The target is a glycosyl hydrolase from Gammaproteobacteria.

Target sequence: MLLLLAGCEEPFIVFPGGELSGEQSAVPEDWSQLVSIDTVQLETRMDDPYSVNIWAAGAGKDLYVATGEDGTNWTKHIADDPAVRLRSYSNVYALSARLVEEPAERARAAQAFVGKYDLEVDDNWVLEGMIFRLDRR

Starting binder sequence: MLTKEELEEAYNKVKKRYENGKLSEIAREDYEILLFVLEYLIENGEVENEKIAKMIKRILKNGKFIPGLMQEDLEEYVEEIKRKRR

Predicted structure:
Amino acid sequence: MLLLLAGCEEPFIVFPGGELSGEQSAVPEDWSQLVSIDTVQLETRMDDPYSVNIWAAGAGKDLYVATGEDGTNWTKHIADDPAVRLRSYSNVYALSARLVEEPAERARAAQAFVGKYDLEVDDNWVLEGMIFRLDRR
Amino acid sequence: MLTKEELEEAYNKVKKRYENGKLSEIAREDYEILLFVLEYLIENGEVENEKIAKMIKRILKNGKFIPGLMQEDLEEYVEEIKRKRR
Repeated sequence: MLLLLAGCEEPFIVFPGGELSGEQSAVPEDWSQLVSIDTVQLETRMDDPYSVNIWAAGAGKDLYVATGEDGTNWTKHIADDPAVRLRSYSNVYALSARLVEEPAERARAAQAFVGKYDLEVDDNWVLEGMIFRLDRR
Repeated sequence: MLTKEELEEAYNKVKKRYENGKLSEIAREDYEILLFVLEYLIENGEVENEKIAKMIKRILKNGKFIPGLMQEDLEEYVEEIKRKRR
């Protein structure tokens, strides 16, 4: 019996949103500090800002975001213009997104997600999908 | 392709993790969104969104949900549900 299925109210959804507020900040030398935050925000399409909640995983100096193999709105925006911003806590970082194609780097990025989010090693959602590295710009 | 029984199984797996897991507040919200979507689908039967269907099949196969890889799609689907209810 699923009597608790019908909540009284619809979920409050803030994203997708527009321009991210926050303090424009220098890109850190190491992204390991993101381990304390499950979800961050990604802003794409700099001339008409579009922002989403997203997971991000760091592997030393490299920072990755990902989605499924079919892509989605923010990946289409990056295909047109790789300039993005990422917000973690109150800090906003100007970055450039690059699709990761090299298999060893894809595997390393996937391992960063596995480690950060306690994913199953044999669940290959990240490896099957689109992975972007976010670089300083 | 997904049956009501399969949707209910997926719901129960997600609900168990939501209730038993040590989740941050943000992760709890992501699970709540997914539970809302599954509840809607159970009531309405047909899963026409291919990305949502793939996610549900993975939940059934291995009992895992990876919310951060699907947050945009889930949030957009919730907005779609809201529009249909008007």

All structures and binding effects described here are predicted by computation, and none has been measured.

The first mutant makes two swaps in the binder, p.Asp30Val in helix 2 and p.Gly68Met in helix 4. Asp30 grazes target Thr39 and Trp55, while Gly68 grazes target Ile54 and Trp55. The pair is predicted to impair binding severely, and no reliable complex emerges. Methionine may need room that glycine does not, but either swap could be responsible. The starting design remains the template, meaning the best design so far, on which each mutant is built and against which it is judged.

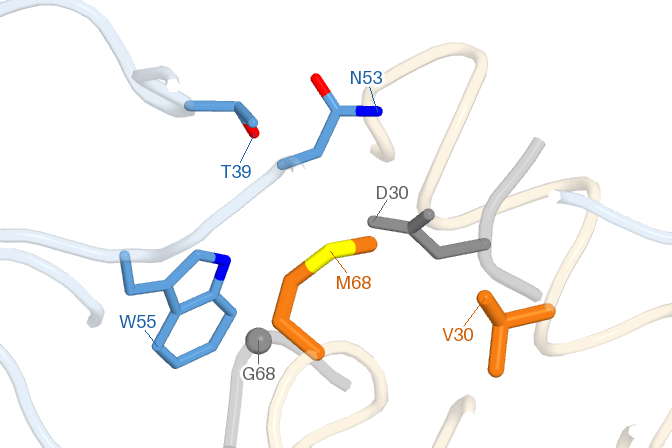
Binder swaps p.Gly68Met and p.Asp30Val with target Thr39, Asn53 and Trp55, showing old side chains in gray, new ones in orange and target residues in blue. Dashes in these pictures mark polar contacts in a single prediction; the discussion ignores those that don't recur across predictions.

Next, p.Lys64Arg is combined with p.Met70Asp. Binder Lys64, in a loop, forms a salt bridge with target Glu120, and Met70 in helix 4 rests on target Trp125. This mutant is predicted to improve binding, and both swaps enter the template. The binder shifts, with Arg64 hydrogen bonding to the backbone of target Tyr117 and lying against target Leu119, while Asp70 has no lasting partner. Binder Asp30 gains a hydrogen bond to target Asn53, and binder Pro67 settles onto target Asn53 and Ile54. Arginine's reach and hydrogen bond donors may favor this arrangement, though neither swap can be credited alone.

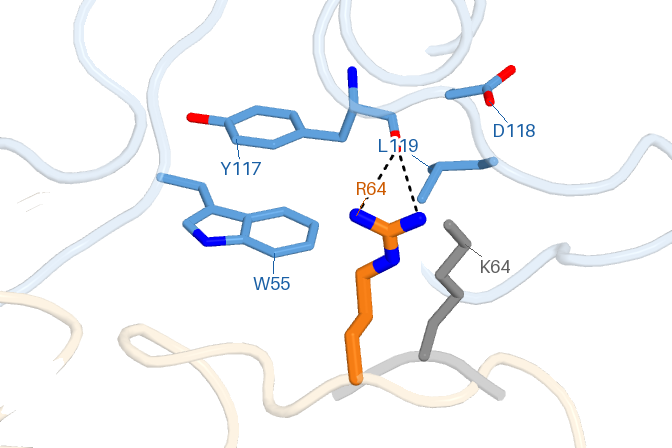
The p.Lys64Arg swap with target Trp55, Tyr117, Asp118 and Leu119, the old binder laid onto the new pose.

The swap p.Ile66His changes a loop residue that lies against target Trp55 and Trp125. It is predicted to impair binding greatly, and the binder can no longer be placed with confidence. A polar imidazole is probably a poor substitute for a branched hydrocarbon beside these tryptophans.

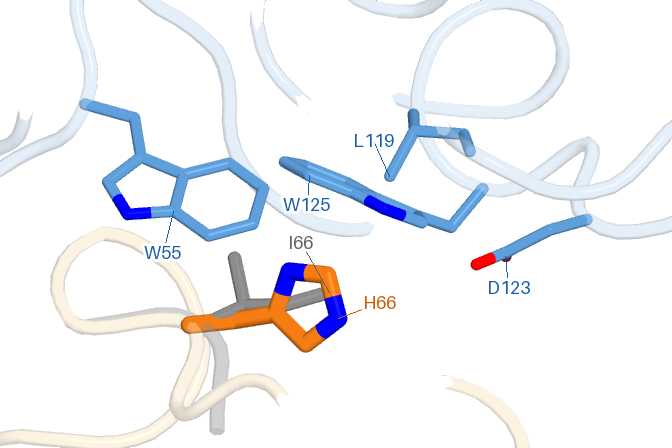
The p.Ile66His swap with target Trp55, Leu119, Asp123 and Trp125.

Another mutant pairs p.Ile66Pro with p.Gln71Glu. Binder Ile66 touches the same tryptophans, while Gln71 in helix 4 rests on target Asn53 and hydrogen bonds to its backbone. Together the swaps are predicted to impair binding sharply, leaving no dependable pose. Proline may distort the loop, and glutamate lacks the amide with which glutamine can donate a hydrogen bond.

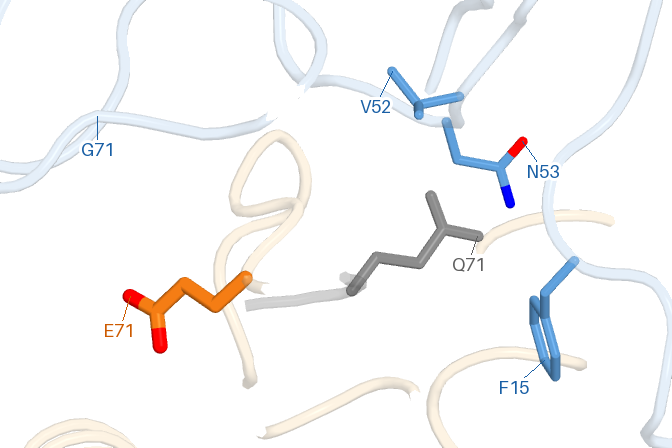
The p.Gln71Glu swap with target Phe15, Val52, Asn53 and Gly71, the mutant laid onto the earlier design's pose.

In helix 4, p.Leu69Ile and p.Gln71Leu replace residues that touch target Thr67 and Asn53, respectively. The combination is predicted to impair binding strongly. In a shifted pose, binder Ile69 meets target Thr67 and Trp125, and Leu71 still touches target Asn53 but without the hydrogen bond. The backbone of binder Gly68 also loses its bond to target Trp74. Added hydrophobic contact apparently cannot replace these polar links.

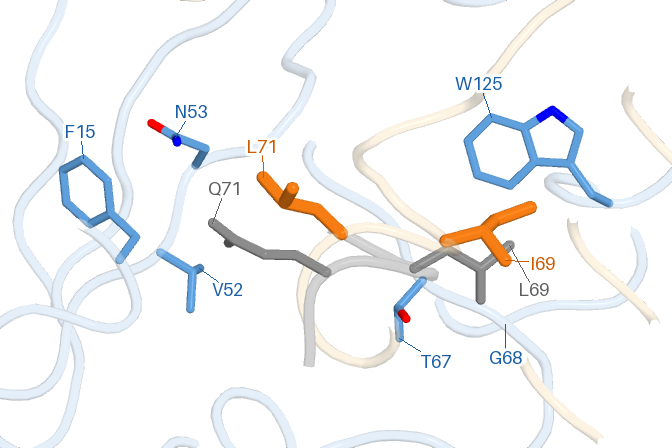
The p.Leu69Ile and p.Gln71Leu swaps with target Phe15, Val52, Asn53, Thr67, Gly68 and Trp125.

Helix 2 receives p.Ala27Lys and p.Asp30His. Binder Ala27 brushes target Asp38 and Thr39, and Asp30 hydrogen bonds to target Asn53. These swaps are predicted to impair binding severely, and the bound arrangement becomes uncertain. Crowding by the larger side chains and loss of the aspartate's bond are both plausible causes.

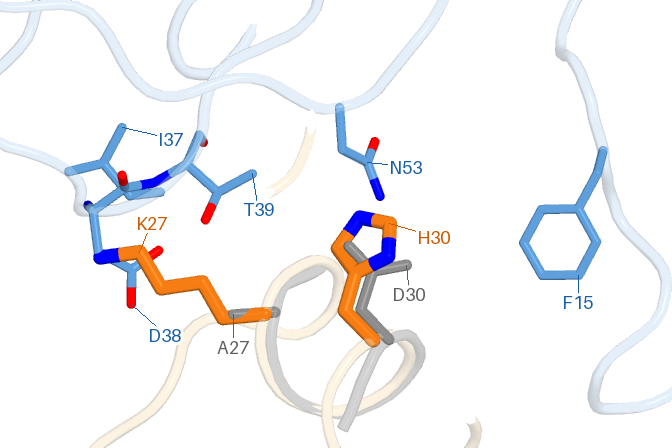
The p.Asp30His and p.Ala27Lys swaps with target Phe15, Ile37, Asp38, Thr39 and Asn53, the mutant laid onto the earlier design's pose.

On its own, p.Ala27Ser adds a hydroxyl to that alanine near target Asp38 and Thr39. It is predicted to impair binding. Ser27 finds no stable partner, and neighboring binder Ile26 leaves target Thr39. Serine favors helices less than alanine does, which may unsettle this part of helix 2.

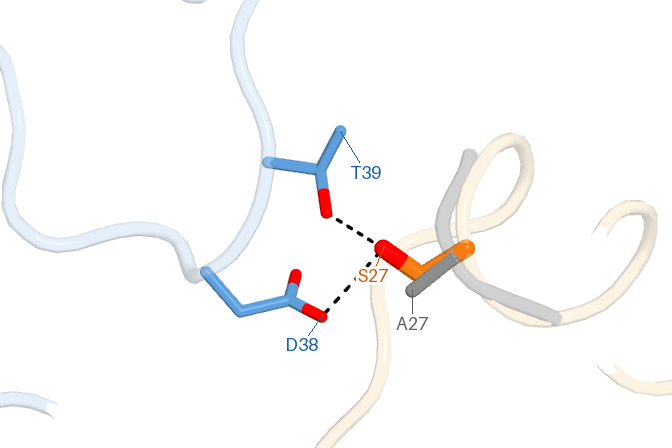
The p.Ala27Ser swap with target Asp38 and Thr39.

The next mutant carries p.Ile33Gly and p.Glu72Leu. Binder Ile33 in helix 2 touches target Phe15, while Glu72 in helix 4 hydrogen bonds to target Tyr50 and the backbone of target Asn73 and Trp74. The changes are predicted to impair binding by a wide margin. The binder moves, Gly33 makes no steady contact, and Leu72 merely rests on target Asn73. Leucine cannot accept the carboxylate's hydrogen bonds, and glycine removes hydrophobic surface, so both may contribute.

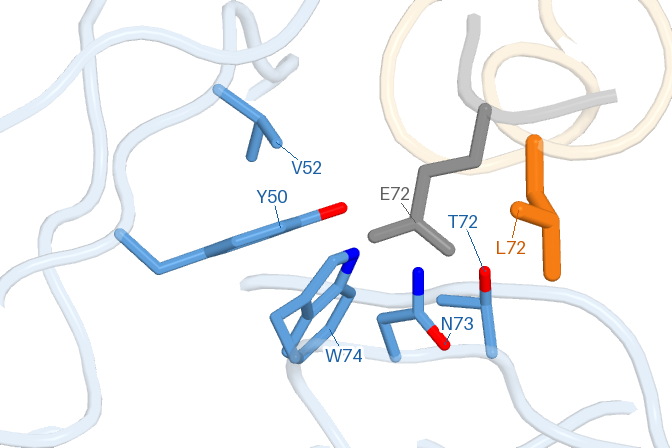
The p.Glu72Leu swap with target Tyr50, Val52, Thr72, Asn73 and Trp74.

With p.Ile66Phe, an aromatic ring replaces the loop isoleucine that touches target Trp55 and Trp125. This is predicted to impair binding greatly. Phe66 lies against target Asp123 and Trp125, and the displaced binder loses the hydrogen bonds from its Asp30 to target Asn53 and from its Arg64 to target Tyr117. The site seems to need a particular shape as well as hydrophobicity.

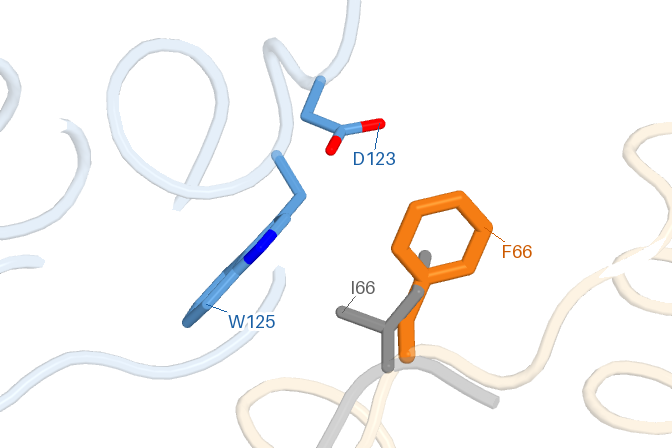
The p.Ile66Phe swap with target Asp123 and Trp125, the old binder laid onto the new pose.

The swap p.Phe36Met alters a helix 2 residue with no persistent target contact in this template. It is predicted to impair binding markedly. Met36 reaches target Leu3, while binder Ile26 loses target Thr39. These small changes do not explain so large an effect.

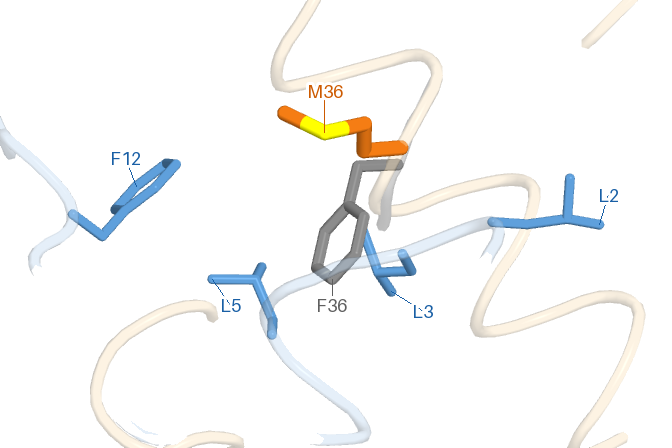
The p.Phe36Met swap with target Leu2, Leu3, Leu5 and Phe12.

A further mutant joins p.Phe36Tyr to p.Asp73Leu, the latter in helix 4. Neither original residue touches the target consistently. The pair is predicted to impair binding heavily. The replacements make no firm contact either, yet the pose changes, and binder Ser24 and Ile26 lose their hold on target Asp38 and Thr39. The effect may be indirect.

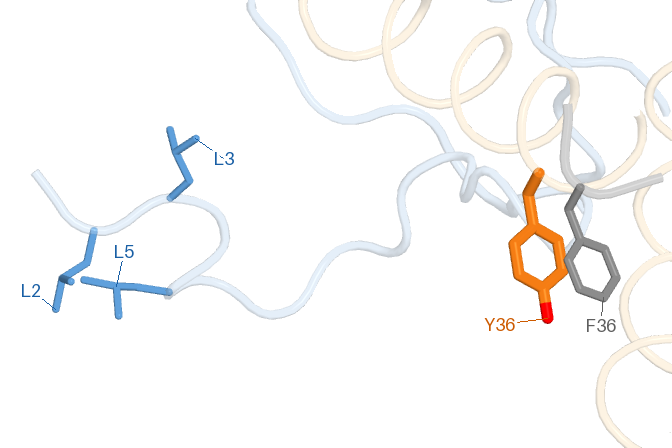
The p.Phe36Tyr swap with target Leu2, Leu3 and Leu5.

In p.Glu75Lys, the charge is reversed on a helix 4 residue that leans on target Phe15. The swap is predicted to improve binding and joins Arg64 and Asp70 in the template. Lys75 lies along target Ile13 and Phe15 and hydrogen bonds to the backbone of target Val14, while binder Lys54 gains a salt bridge to target Glu69. Lysine probably suits this loop because its hydrocarbon stem covers nonpolar side chains while its amine reaches a backbone carbonyl.

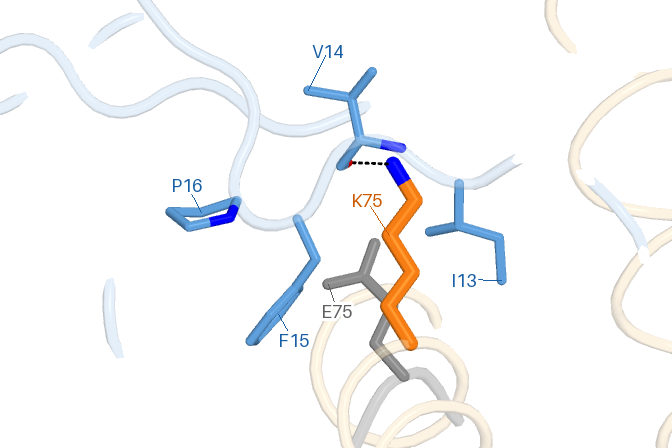
The p.Glu75Lys swap with target Ile13, Val14, Phe15 and Pro16.

The swap p.Leu23Phe enlarges a loop residue that only skims target Asp38. It is predicted to impair binding strongly. Phe23 remains just as peripheral, and although some contacts form elsewhere, binder Ile33 loses target Ile13. The contacts offer no clear explanation.

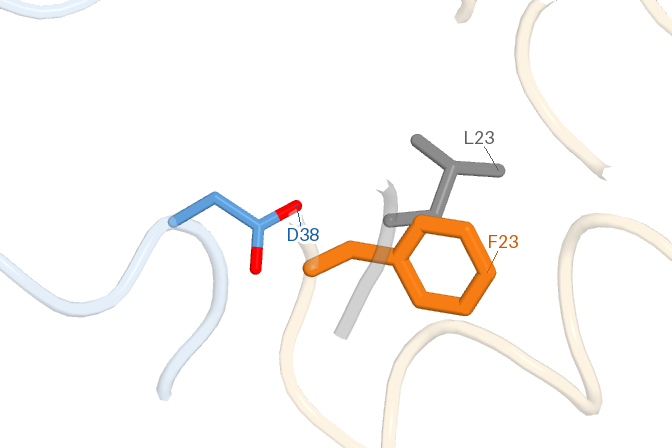
The p.Leu23Phe swap with target Asp38.

Near the end of helix 4, p.Lys82Ala shortens a side chain that rests on target Glu10. The truncation is predicted to impair binding severely, and no trustworthy pose results. A long, positive side chain beside that acidic residue may help position the helix.

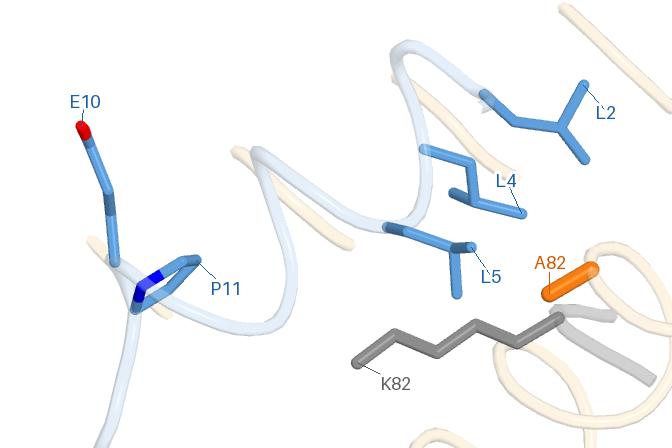
The p.Lys82Ala swap with target Leu2, Leu4, Leu5, Glu10 and Pro11.

The p.Phe36Lys mutant returns to helix 2, where the current template's phenylalanine contacts target Glu10 and Pro11. This swap is predicted to impair binding greatly. The binder repositions, bringing its Lys36 and Val78 against target Phe12. Since methionine and tyrosine (the latter with a second swap) also fare poorly, phenylalanine's exact shape may matter, perhaps partly within the binder itself.

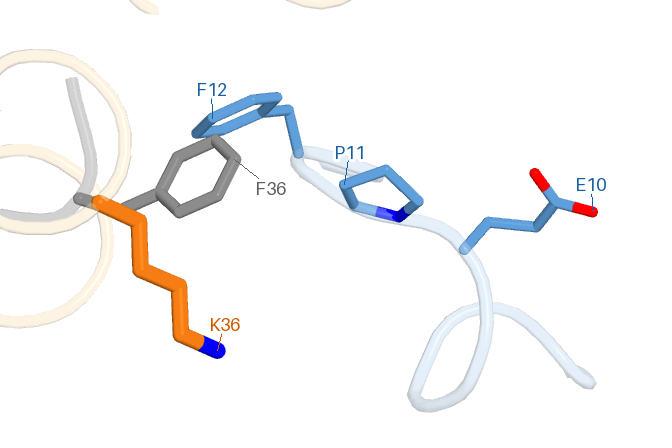
The p.Phe36Lys swap with target Glu10, Pro11 and Phe12.

At the start of helix 4, p.Pro67Trp replaces a proline nestled against target Asn53, Ile54 and Trp55. The change is predicted to impair binding drastically, with no well-defined complex. The indole is probably too bulky for a site that fits proline's compact ring.

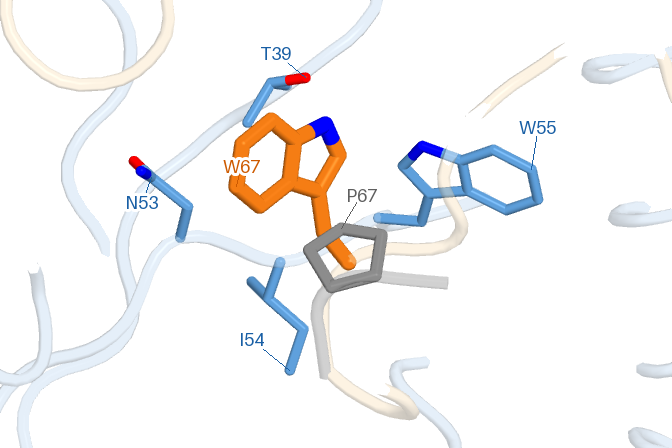
The p.Pro67Trp swap with target Thr39, Asn53, Ile54 and Trp55.

Next come p.Lys54His and p.Leu69Tyr. Binder Lys54 in helix 3 forms a salt bridge with target Glu69, and binder Leu69 lies across target Thr67, Gly68 and Glu69. Jointly they are predicted to impair binding sharply. His54 loses the bridge, Tyr69 trades target Glu69 for Trp125, and the shifted binder releases its Ser24 from target Ile37 and Asp38. Lost charge, added bulk or both could be responsible.

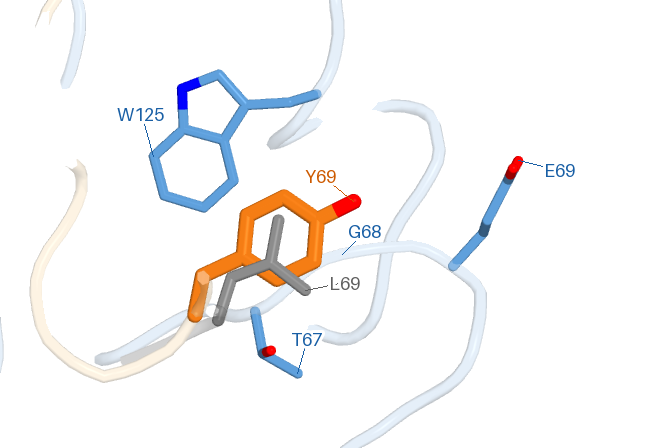
The p.Leu69Tyr swap with target Thr67, Gly68, Glu69 and Trp125.

Two isoleucines change in p.Ile26Ser and p.Ile66Tyr. Binder Ile26 in helix 2 covers target Thr39, Gln41 and Asn53, while Ile66 meets target Trp55 and Trp125. The pair is predicted to impair binding severely. In an altered pose, Tyr66 keeps both tryptophans and hydrogen bonds to target Asp123, but Ser26 hardly reaches target Asn53. The new bond seems unable to offset lost packing or the strain of fitting a larger ring.

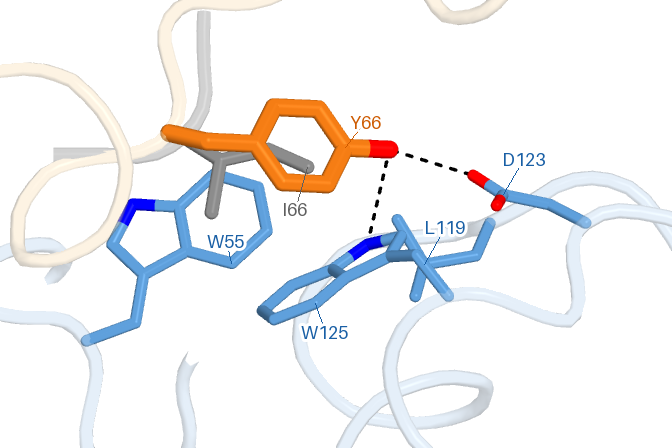
The p.Ile66Tyr swap with target Trp55, Leu119, Asp123 and Trp125.

The swap p.Glu76Lys reverses the charge of another helix 4 residue touching target Phe15. It is predicted to impair binding. Lys76 holds no stable contact, and binder Glu72 loses its hydrogen bonds to the backbone of target Asn73 and Trp74. The lysine may draw that glutamate, one helical turn away, from its partners.

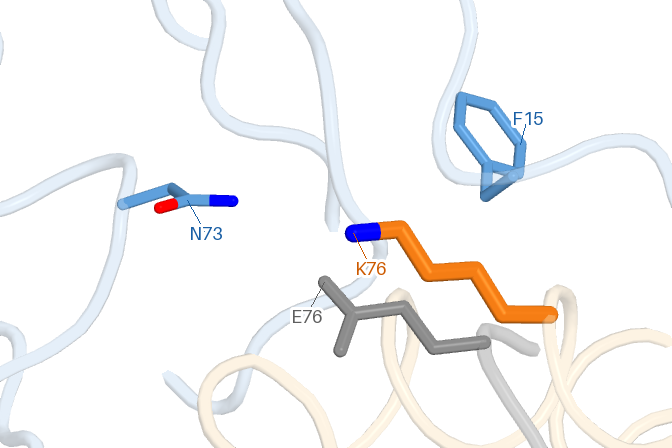
The p.Glu76Lys swap with target Phe15 and Asn73.

The best design overall is the template carrying p.Lys64Arg, p.Met70Asp and p.Glu75Lys. Together these swaps are predicted to improve binding greatly over the starting binder.

Final binder sequence: MLTKEELEEAYNKVKKRYENGKLSEIAREDYEILLFVLEYLIENGEVENEKIAKMIKRILKNGRFIPGLDQEDLKEYVEEIKRKRR

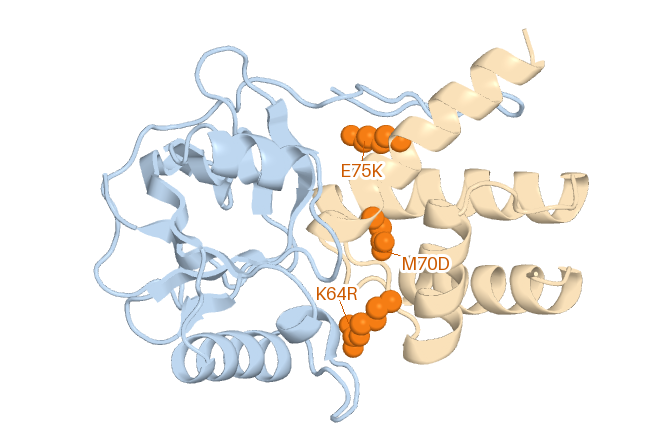
The whole final complex, with the target pale blue, the binder pale orange and side chains that differ from the start as orange spheres.

The predictions favor an interface centered on binder helix 4 and the loop before it. They prefer isoleucine at 66 against target Trp55 and Trp125, compact proline and glycine at 67 and 68 near target Asn53, and leucine at 69 along target Thr67 to Glu69. Around these, they favor side chains that hydrogen bond to the target's backbone: arginine at 64 (tested only alongside aspartate at 70), glutamine at 71, glutamate at 72 and lysine at 75.

In and just before helix 2, the favored binder keeps Ser24 and Asp30 for hydrogen bonds, a small Ala27, and hydrophobic Ile26, Ile33 and Phe36. It also keeps Lys54 and Lys82 beside target Glu69 and Glu10. Several of these preferences rest on paired swaps or modelled contacts alone and are less certain. The predictions argue against aromatic rings at binder positions 23, 66 and 67, replacing Phe36, shortening Lys82, placing lysine at 76, and trading the hydrogen bonding side chains at 71 and 72 for nonpolar ones.